The starting design is a 112-residue nanobody set against two helical stretches of nitrogen regulatory protein P-II from Nitrososphaerota. All structures and binding effects described here come from computation, and none is an experimental finding.

Target sequence: MKRIEAIIPSNRLNLIVAAIEEMGVSGITTIESKGRGKAARPSLRSSRGTSTQIAEYNSLITIITIVEDSRVDQIIGTILNVASTGSSGDGKIFISSVDDIIDIQTKKKDIV

Starting nanobody: EVQLVESGGGLVQAGGSLRLSCVASGIIIEKKALAWYRQPPGNERDWVATIFLEVLTYADSVKGRFTVSRDNAKNTLYLQMNSLEPEDTATYYCWDGRNKIWGQGTLVTVSS

Folding the sequences together gives this model.
Amino acid sequence: MKRIEAIIPSNRLNLIVAAIEEMGVSGITTIESKGRGKAARPSLRSSRGTSTQIAEYNSLITIITIVEDSRVDQIIGTILNVASTGSSGDGKIFISSVDDIIDIQTKKKDIV
Amino acid sequence: EVQLVESGGGLVQAGGSLRLSCVASGIIIEKKALAWYRQPPGNERDWVATIFLEVLTYADSVKGRFTVSRDNAKNTLYLQMNSLEPEDTATYYCWDGRNKIWGQGTLVTVSS
């Protein structure tokens, strides 16, 4: 099993979640966060146009799902296709191994 | 009951082309995420391509050579495979992620 954690701009959440759900992942967790990466931060401009401010943090959503190893590339490929604009600030995907899954209801090791 | 039936596999020389078909029943494929996977002899299943709505996503190993498409009137998913290489030799499967249904597979053998 692999844990996929995608940190993406918030405006892409609904499309990515819809795509991943149709692919039959067992569960999706979302976490609203603020991040500061090496990419240029968006400029904030007053409605009067008199000043420009740099946002301290970008608004980001983290999507977490756990999938079978054989489906990792499909899920990653879909997230990239939907989310990538080629610009800085598109986000990052983190992939980690999951050694064990324990179902709290059954108290037994489980597979997604 | 959802059922997927692949066809169109066979023996082809390197550089050749094949078109695979996956006929679906029990679902209407127009708005579903469907995928092609392949299992090389003695290896795990690998993702090949996904279609979801107008979004087409490909594994890097097949980009520019393979094209996924569907015919909604025939409820059929296609995989057009061009410029075939011996490394493309595998059993090819259609996958419905929402229902967790595999087809029976169709064997493609690419001779050098």

Numbering is sequential along each chain, without an antibody scheme. The binder's Ala33 (CDR1), Phe52 (CDR2) and Arg98 (CDR3) gather around target Glu22, with Arg98 forming a salt bridge. On the other helical stretch, framework Tyr37 and CDR2 Thr50 hydrogen-bond to target Gln74, while CDR2 Leu56 and Thr57 do so to target Asn81. Swaps are always in the binder, and each variant is compared with the working design, the best so far.

The first variant has asparagine in place of Phe52, arginine in place of Val55, tyrosine in place of Thr57 and histidine in place of Gly97. Predicted binding is much weaker, with no reliable pose. Phe52 had covered target Ala18, Ala19 and Glu22, and Thr57 had bonded to Asn81, but no single swap can be blamed.

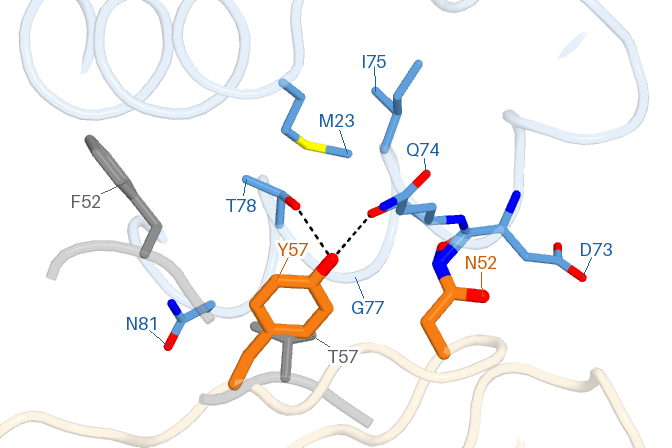
Tyrosine in place of Thr57 and asparagine in place of Phe52 near target Met23, Gln74 and Asn81, with old side chains gray, new ones orange and target residues blue. Only one of the repeated predictions is pictured each time, with dashes for its possible hydrogen bonds; the description keeps to bonds found in a majority of the models.

Valine in place of Ala33 is expected to hurt badly. The alanine rests against target Glu22, and the variant cannot be placed with confidence, suggesting too little room for a branched side chain.

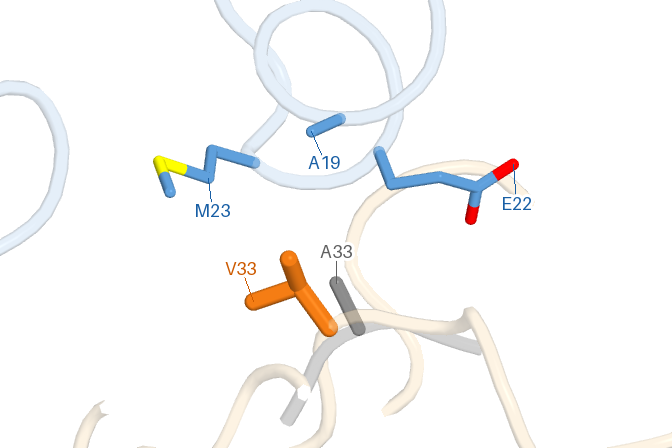
Valine in place of Ala33, with target Ala19, Glu22 and Met23.

With leucine in place of Thr57, predicted binding is about the same. Leucine cannot make threonine's side-chain hydrogen bond to target Asn81, but lies against Thr78 and Asn81. New contacts from binder Ala33 and Thr50 to target Met23 may compensate. The working design keeps threonine.

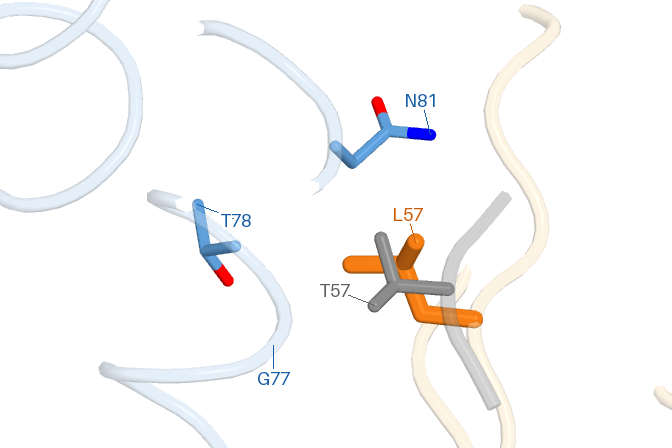
Leucine in place of Thr57, with target Gly77, Thr78 and Asn81.

A variant with tyrosine in place of Ala33 is predicted to bind far worse. No dependable pose emerges, which again points to limited space beside target Glu22.

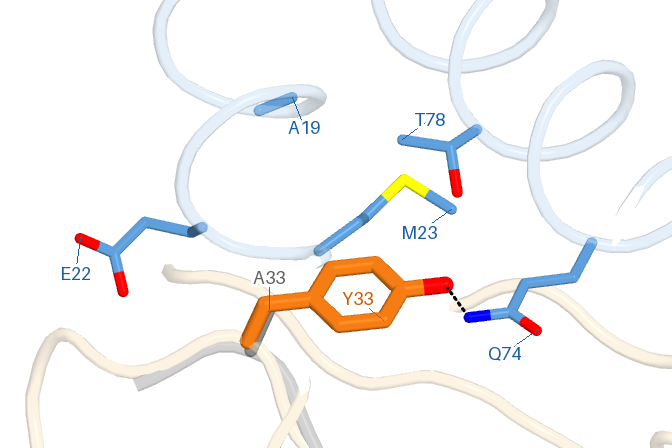
Tyrosine in place of Ala33, with target Glu22, Met23 and Gln74.

Valine in place of Thr50, aspartate in place of Phe52, methionine in place of Val55 and isoleucine in place of Leu56 together make the modelled interaction much weaker. The pose is uncertain. Valine lacks the hydroxyl that reached target Gln74, and aspartate may be repelled by Glu22, though neither effect is isolated.

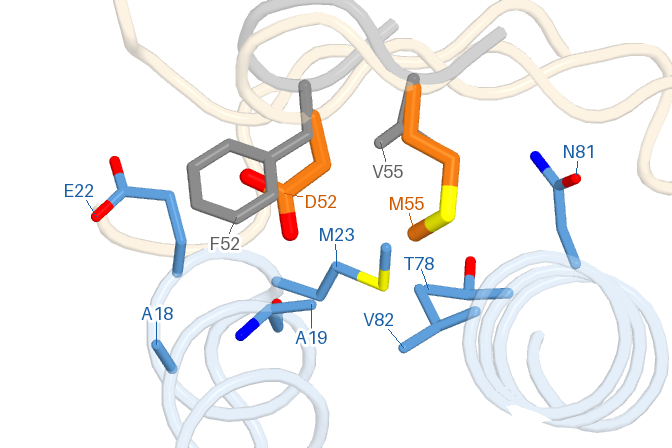
Aspartate in place of Phe52 and methionine in place of Val55, laid onto the earlier pose near target Ala19, Glu22 and Asn81.

Glutamine in place of Thr50 is expected to hurt. Threonine hydrogen-bonds to target Gln74, and the longer, more flexible glutamine may not hold that geometry. Without a trustworthy pose, the cause stays open.

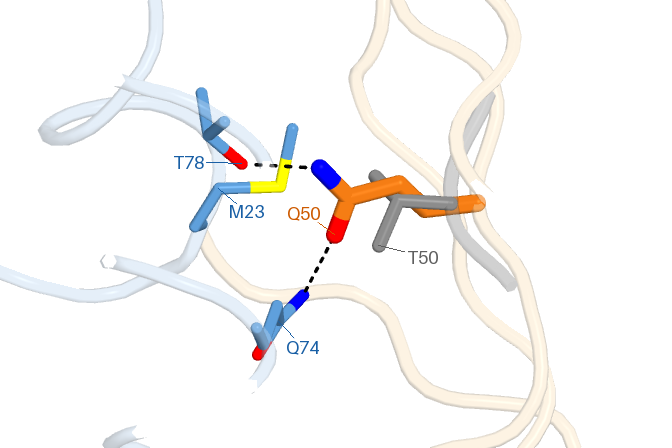
Glutamine in place of Thr50, with target Met23, Gln74 and Thr78.

The next variant carries tyrosine in place of Lys32, glycine in place of Ala35, arginine in place of Leu56 and lysine in place of Arg98. It is predicted to bind far worse and has no settled pose. Arg98 had engaged target Glu21 and Glu22, and the Leu56 backbone had bonded to Asn81. The responsible swaps cannot be singled out.

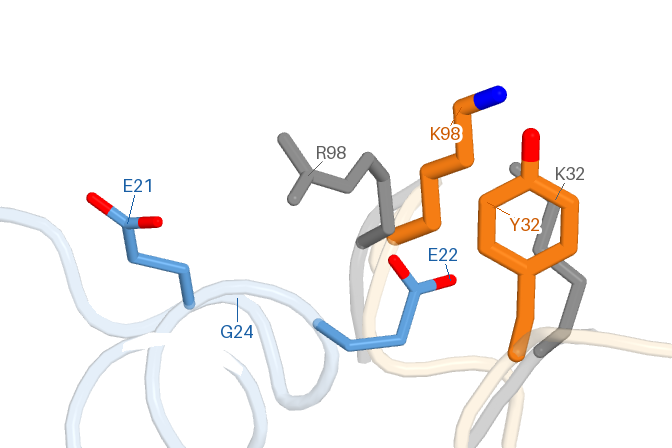
Lysine in place of Arg98 and tyrosine in place of Lys32, laid onto the earlier pose near target Glu21, Glu22 and Gly24.

With methionine in place of Gly97, predicted binding is stronger. Glycine only grazed the target, whereas methionine rests on target Met23, plausibly burying nonpolar surface. The pose shifts: binder Ala33 also reaches Met23 and gains a backbone hydrogen bond to Glu22, while binder Tyr37 leaves target Gln74. Met97 enters the working design.

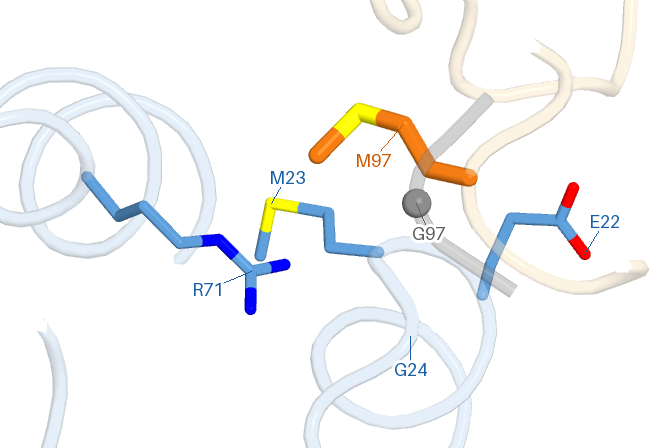
Methionine in place of Gly97, with target Glu22, Met23 and Gly24.

Isoleucine in place of Val55 makes the modelled interaction much weaker. In the shifted pose, valine nestles against target Gln74, Gly77 and Asn81, with a backbone hydrogen bond to Gln74. The variant has no reliable pose, perhaps because this arrangement cannot take an extra carbon.

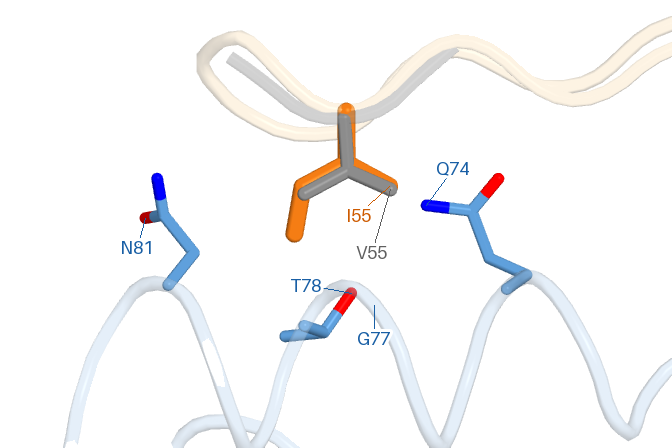
Isoleucine in place of Val55, laid onto the earlier pose near target Gln74, Gly77 and Asn81.

Glycine in place of Ala33, serine in place of Phe52, isoleucine in place of Val55 and lysine in place of Arg98 are together expected to help. The binder moves again. Gly33 pairs backbone to backbone with target Glu22, and Ser52 bonds to the backbone of Ala19 while touching Met23. Ile55 now meets target Thr78 and Val82, and Lys98 retains the Glu22 salt bridge. Binder Leu53 gains target Ala18, and Tyr37 recovers its bond to Gln74. Smaller residues at 33 and 52 may permit a seating that suits isoleucine, but the credit belongs to the set. All four swaps are carried forward.

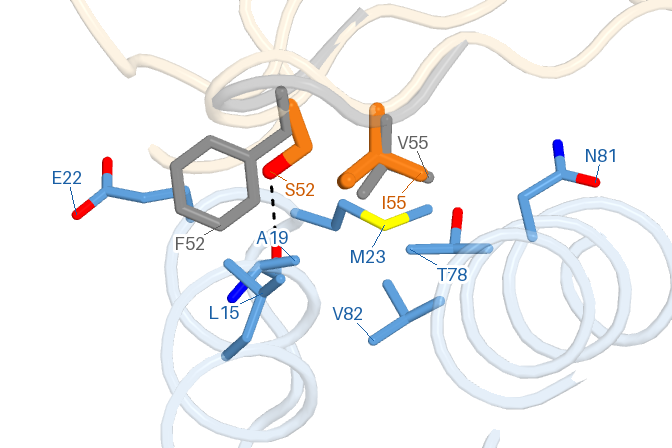
Serine in place of Phe52 and isoleucine in place of Val55, with the old binder laid onto the new pose near target Ala19, Met23, Thr78 and Val82.

With aspartate in place of Gly33, predicted binding is far weaker. No convincing pose remains. Where glycine's backbone met that of target Glu22, aspartate would add both bulk and a like charge.

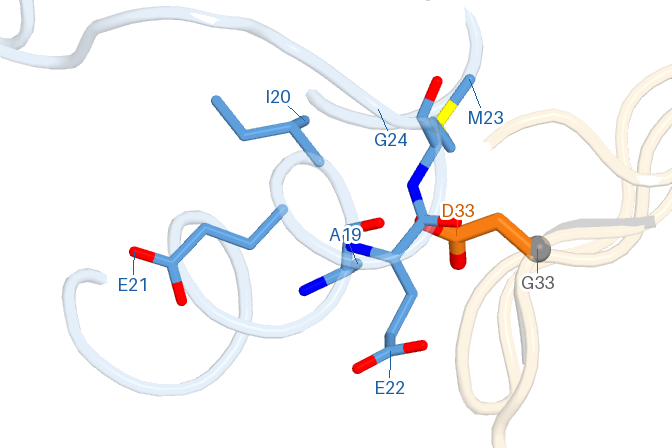
Aspartate in place of Gly33, laid onto the earlier pose near target Glu21, Glu22 and Met23.

Asparagine in place of Lys32 is expected to hurt greatly. The lysine only brushes target Glu22, so contacts do not explain why the pose becomes unreliable. Its positive charge, or its influence on CDR1 shape, may matter.

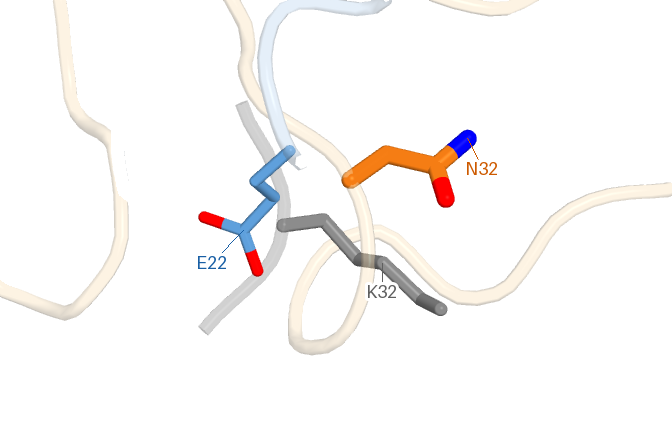
Asparagine in place of Lys32, with target Glu22.

The variant with phenylalanine in place of Ser52 is predicted to bind much worse. The ring touches target Ala19 and Glu22, but serine's hydrogen bond disappears, along with the Gly33 backbone pairing and Leu53's hold on target Ala18 and Ala19. The original residue apparently no longer fits this closer seating.

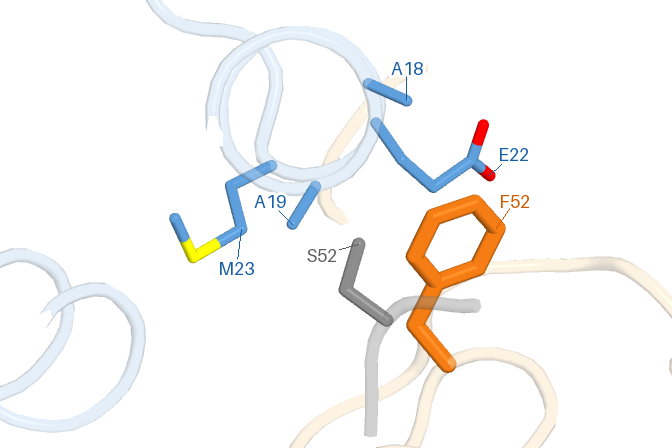
Phenylalanine in place of Ser52, with target Ala19, Glu22 and Met23.

For isoleucine in place of Ser52, the modelled interaction gets far weaker. Isoleucine contacts target Ala19, Glu22 and Met23, yet the same Gly33 and Leu53 interactions vanish. Bulk here seems to lever the neighbors off the helix.

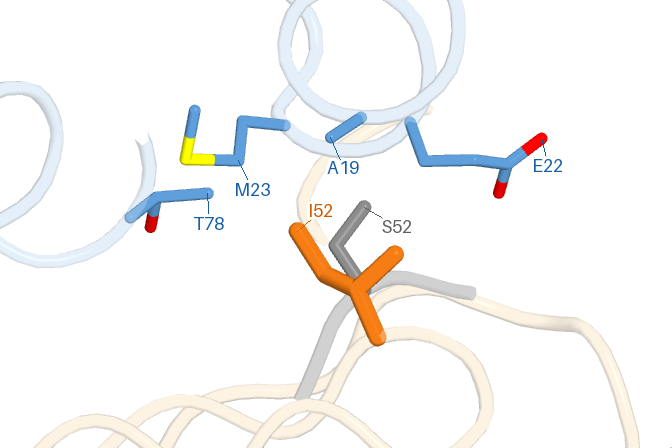
Isoleucine in place of Ser52, with target Ala19, Glu22 and Met23.

Serine in place of Gly33 leaves predicted binding much weaker. The pose cannot be assigned confidently, suggesting that even a small, neutral side chain now obstructs the backbone's approach to target Glu22.

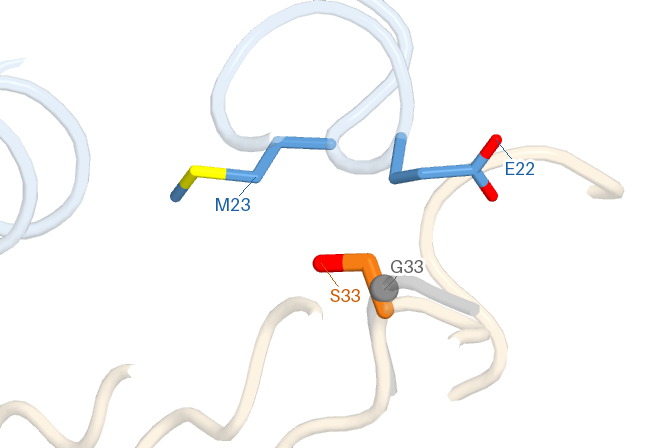
Serine in place of Gly33, with target Glu22 and Met23.

With alanine in place of Ser52, predicted binding is essentially unchanged. Alanine still lies against target Ala19 and Met23, without the hydrogen bond. Small size therefore appears to matter more than the hydroxyl. The working design retains serine.

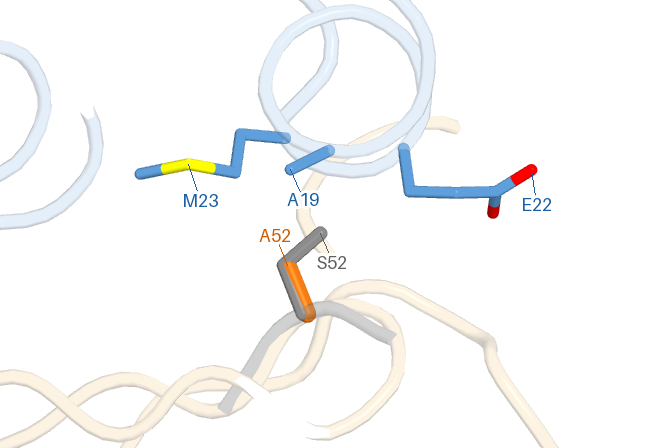
Alanine in place of Ser52, with target Ala19, Glu22 and Met23.

Arginine in place of Lys32, glutamate in place of Leu53, glycine in place of Ile55 and arginine in place of Lys98 give a variant predicted to bind far worse. Its pose is unresolved. Leu53 had covered target Ala18 and Ala19, and Ile55 had covered Thr78 and Val82. Losing that nonpolar contact is a plausible cause, though the swaps are not separated.

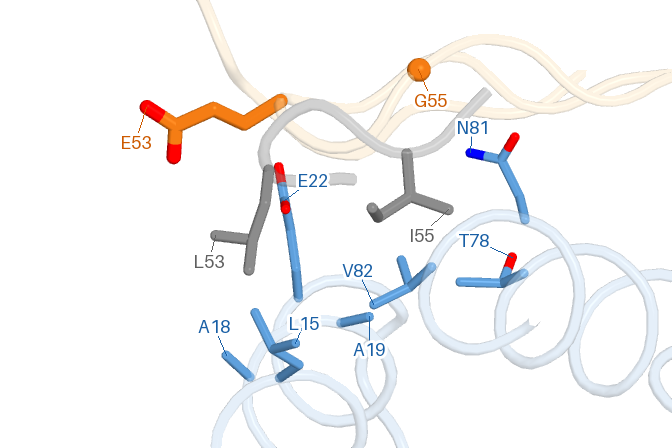
Glutamate in place of Leu53 and glycine in place of Ile55, with target Ala18, Ala19, Thr78 and Val82.

Isoleucine in place of Leu53 is expected to hurt considerably. It leaves target Ala18 and Ala19 and scarcely reaches Glu22. Binder Ser52 loses Ala19 too, and the Gly33 backbone pairing breaks. Since these residues are isomers, the position of the branch is the likely issue.

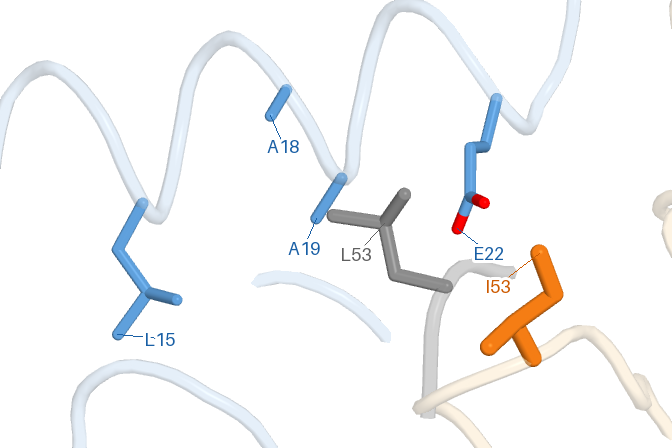
Isoleucine in place of Leu53, with target Ala18, Ala19 and Glu22.

With histidine in place of Thr50, the modelled interaction gets stronger. Threonine had only marginal contact with target Met23 and Gln74 in this pose. Histidine rests against both and hydrogen-bonds to Thr78, although binder Ile55 loses its Thr78 contact. The rigid, polar ring appears to bridge the two helical stretches, and it joins the working design.

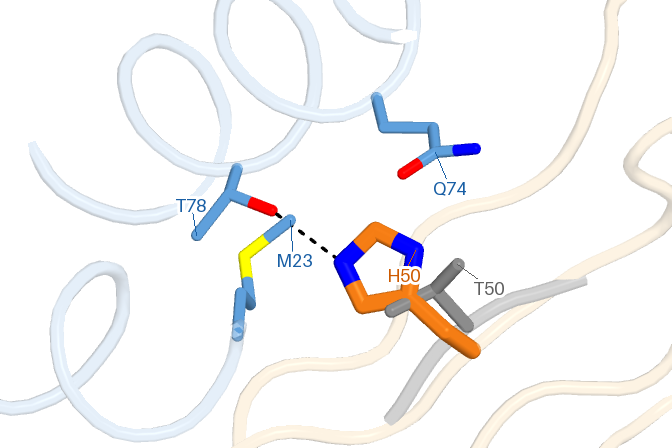
Histidine in place of Thr50, with target Met23, Gln74 and Thr78.

This design is the best overall. It differs from the start by Gly33, His50, Ser52, Ile55, Met97 and Lys98, and is predicted to bind far better, with a confidently modelled interface.

Final nanobody: EVQLVESGGGLVQAGGSLRLSCVASGIIIEKKGLAWYRQPPGNERDWVAHISLEILTYADSVKGRFTVSRDNAKNTLYLQMNSLEPEDTATYYCWDMKNKIWGQGTLVTVSS

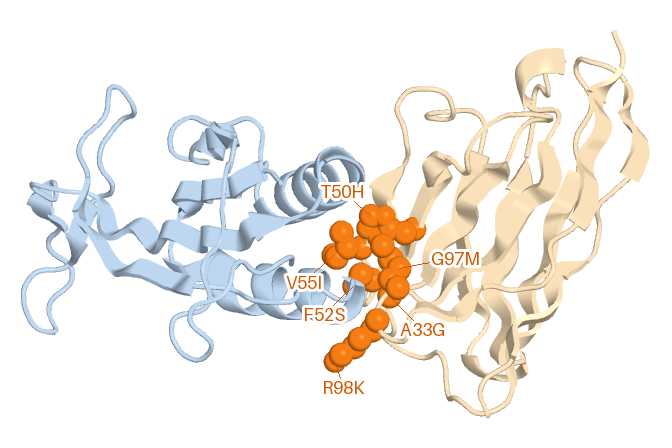
The final complex, with the target pale blue, the binder pale orange and side chains that differ from the start as orange spheres.

Against this target, the predictions favor a close approach to the helix bearing Ala19, Glu22 and Met23. On the binder, that means glycine at 33, serine or alanine at 52, and leucine at 53 over the target's alanines. Methionine at 97 and histidine at 50 meet target Met23, with the histidine also bonding to Thr78, and a positive residue at 98 pairs with Glu22. Along the other stretch, binder Tyr37 and Trp47 hold target Gln74, Ile55 covers Val82, and Leu56 and Thr57 bond to Asn81. In the later pose, the predictions disfavor adding a side chain at 33, bulk at 52, isoleucine at 53 and asparagine at 32. These preferences depend on context, since isoleucine at 55 is disfavored alone in an earlier pose yet belongs to a favored combination.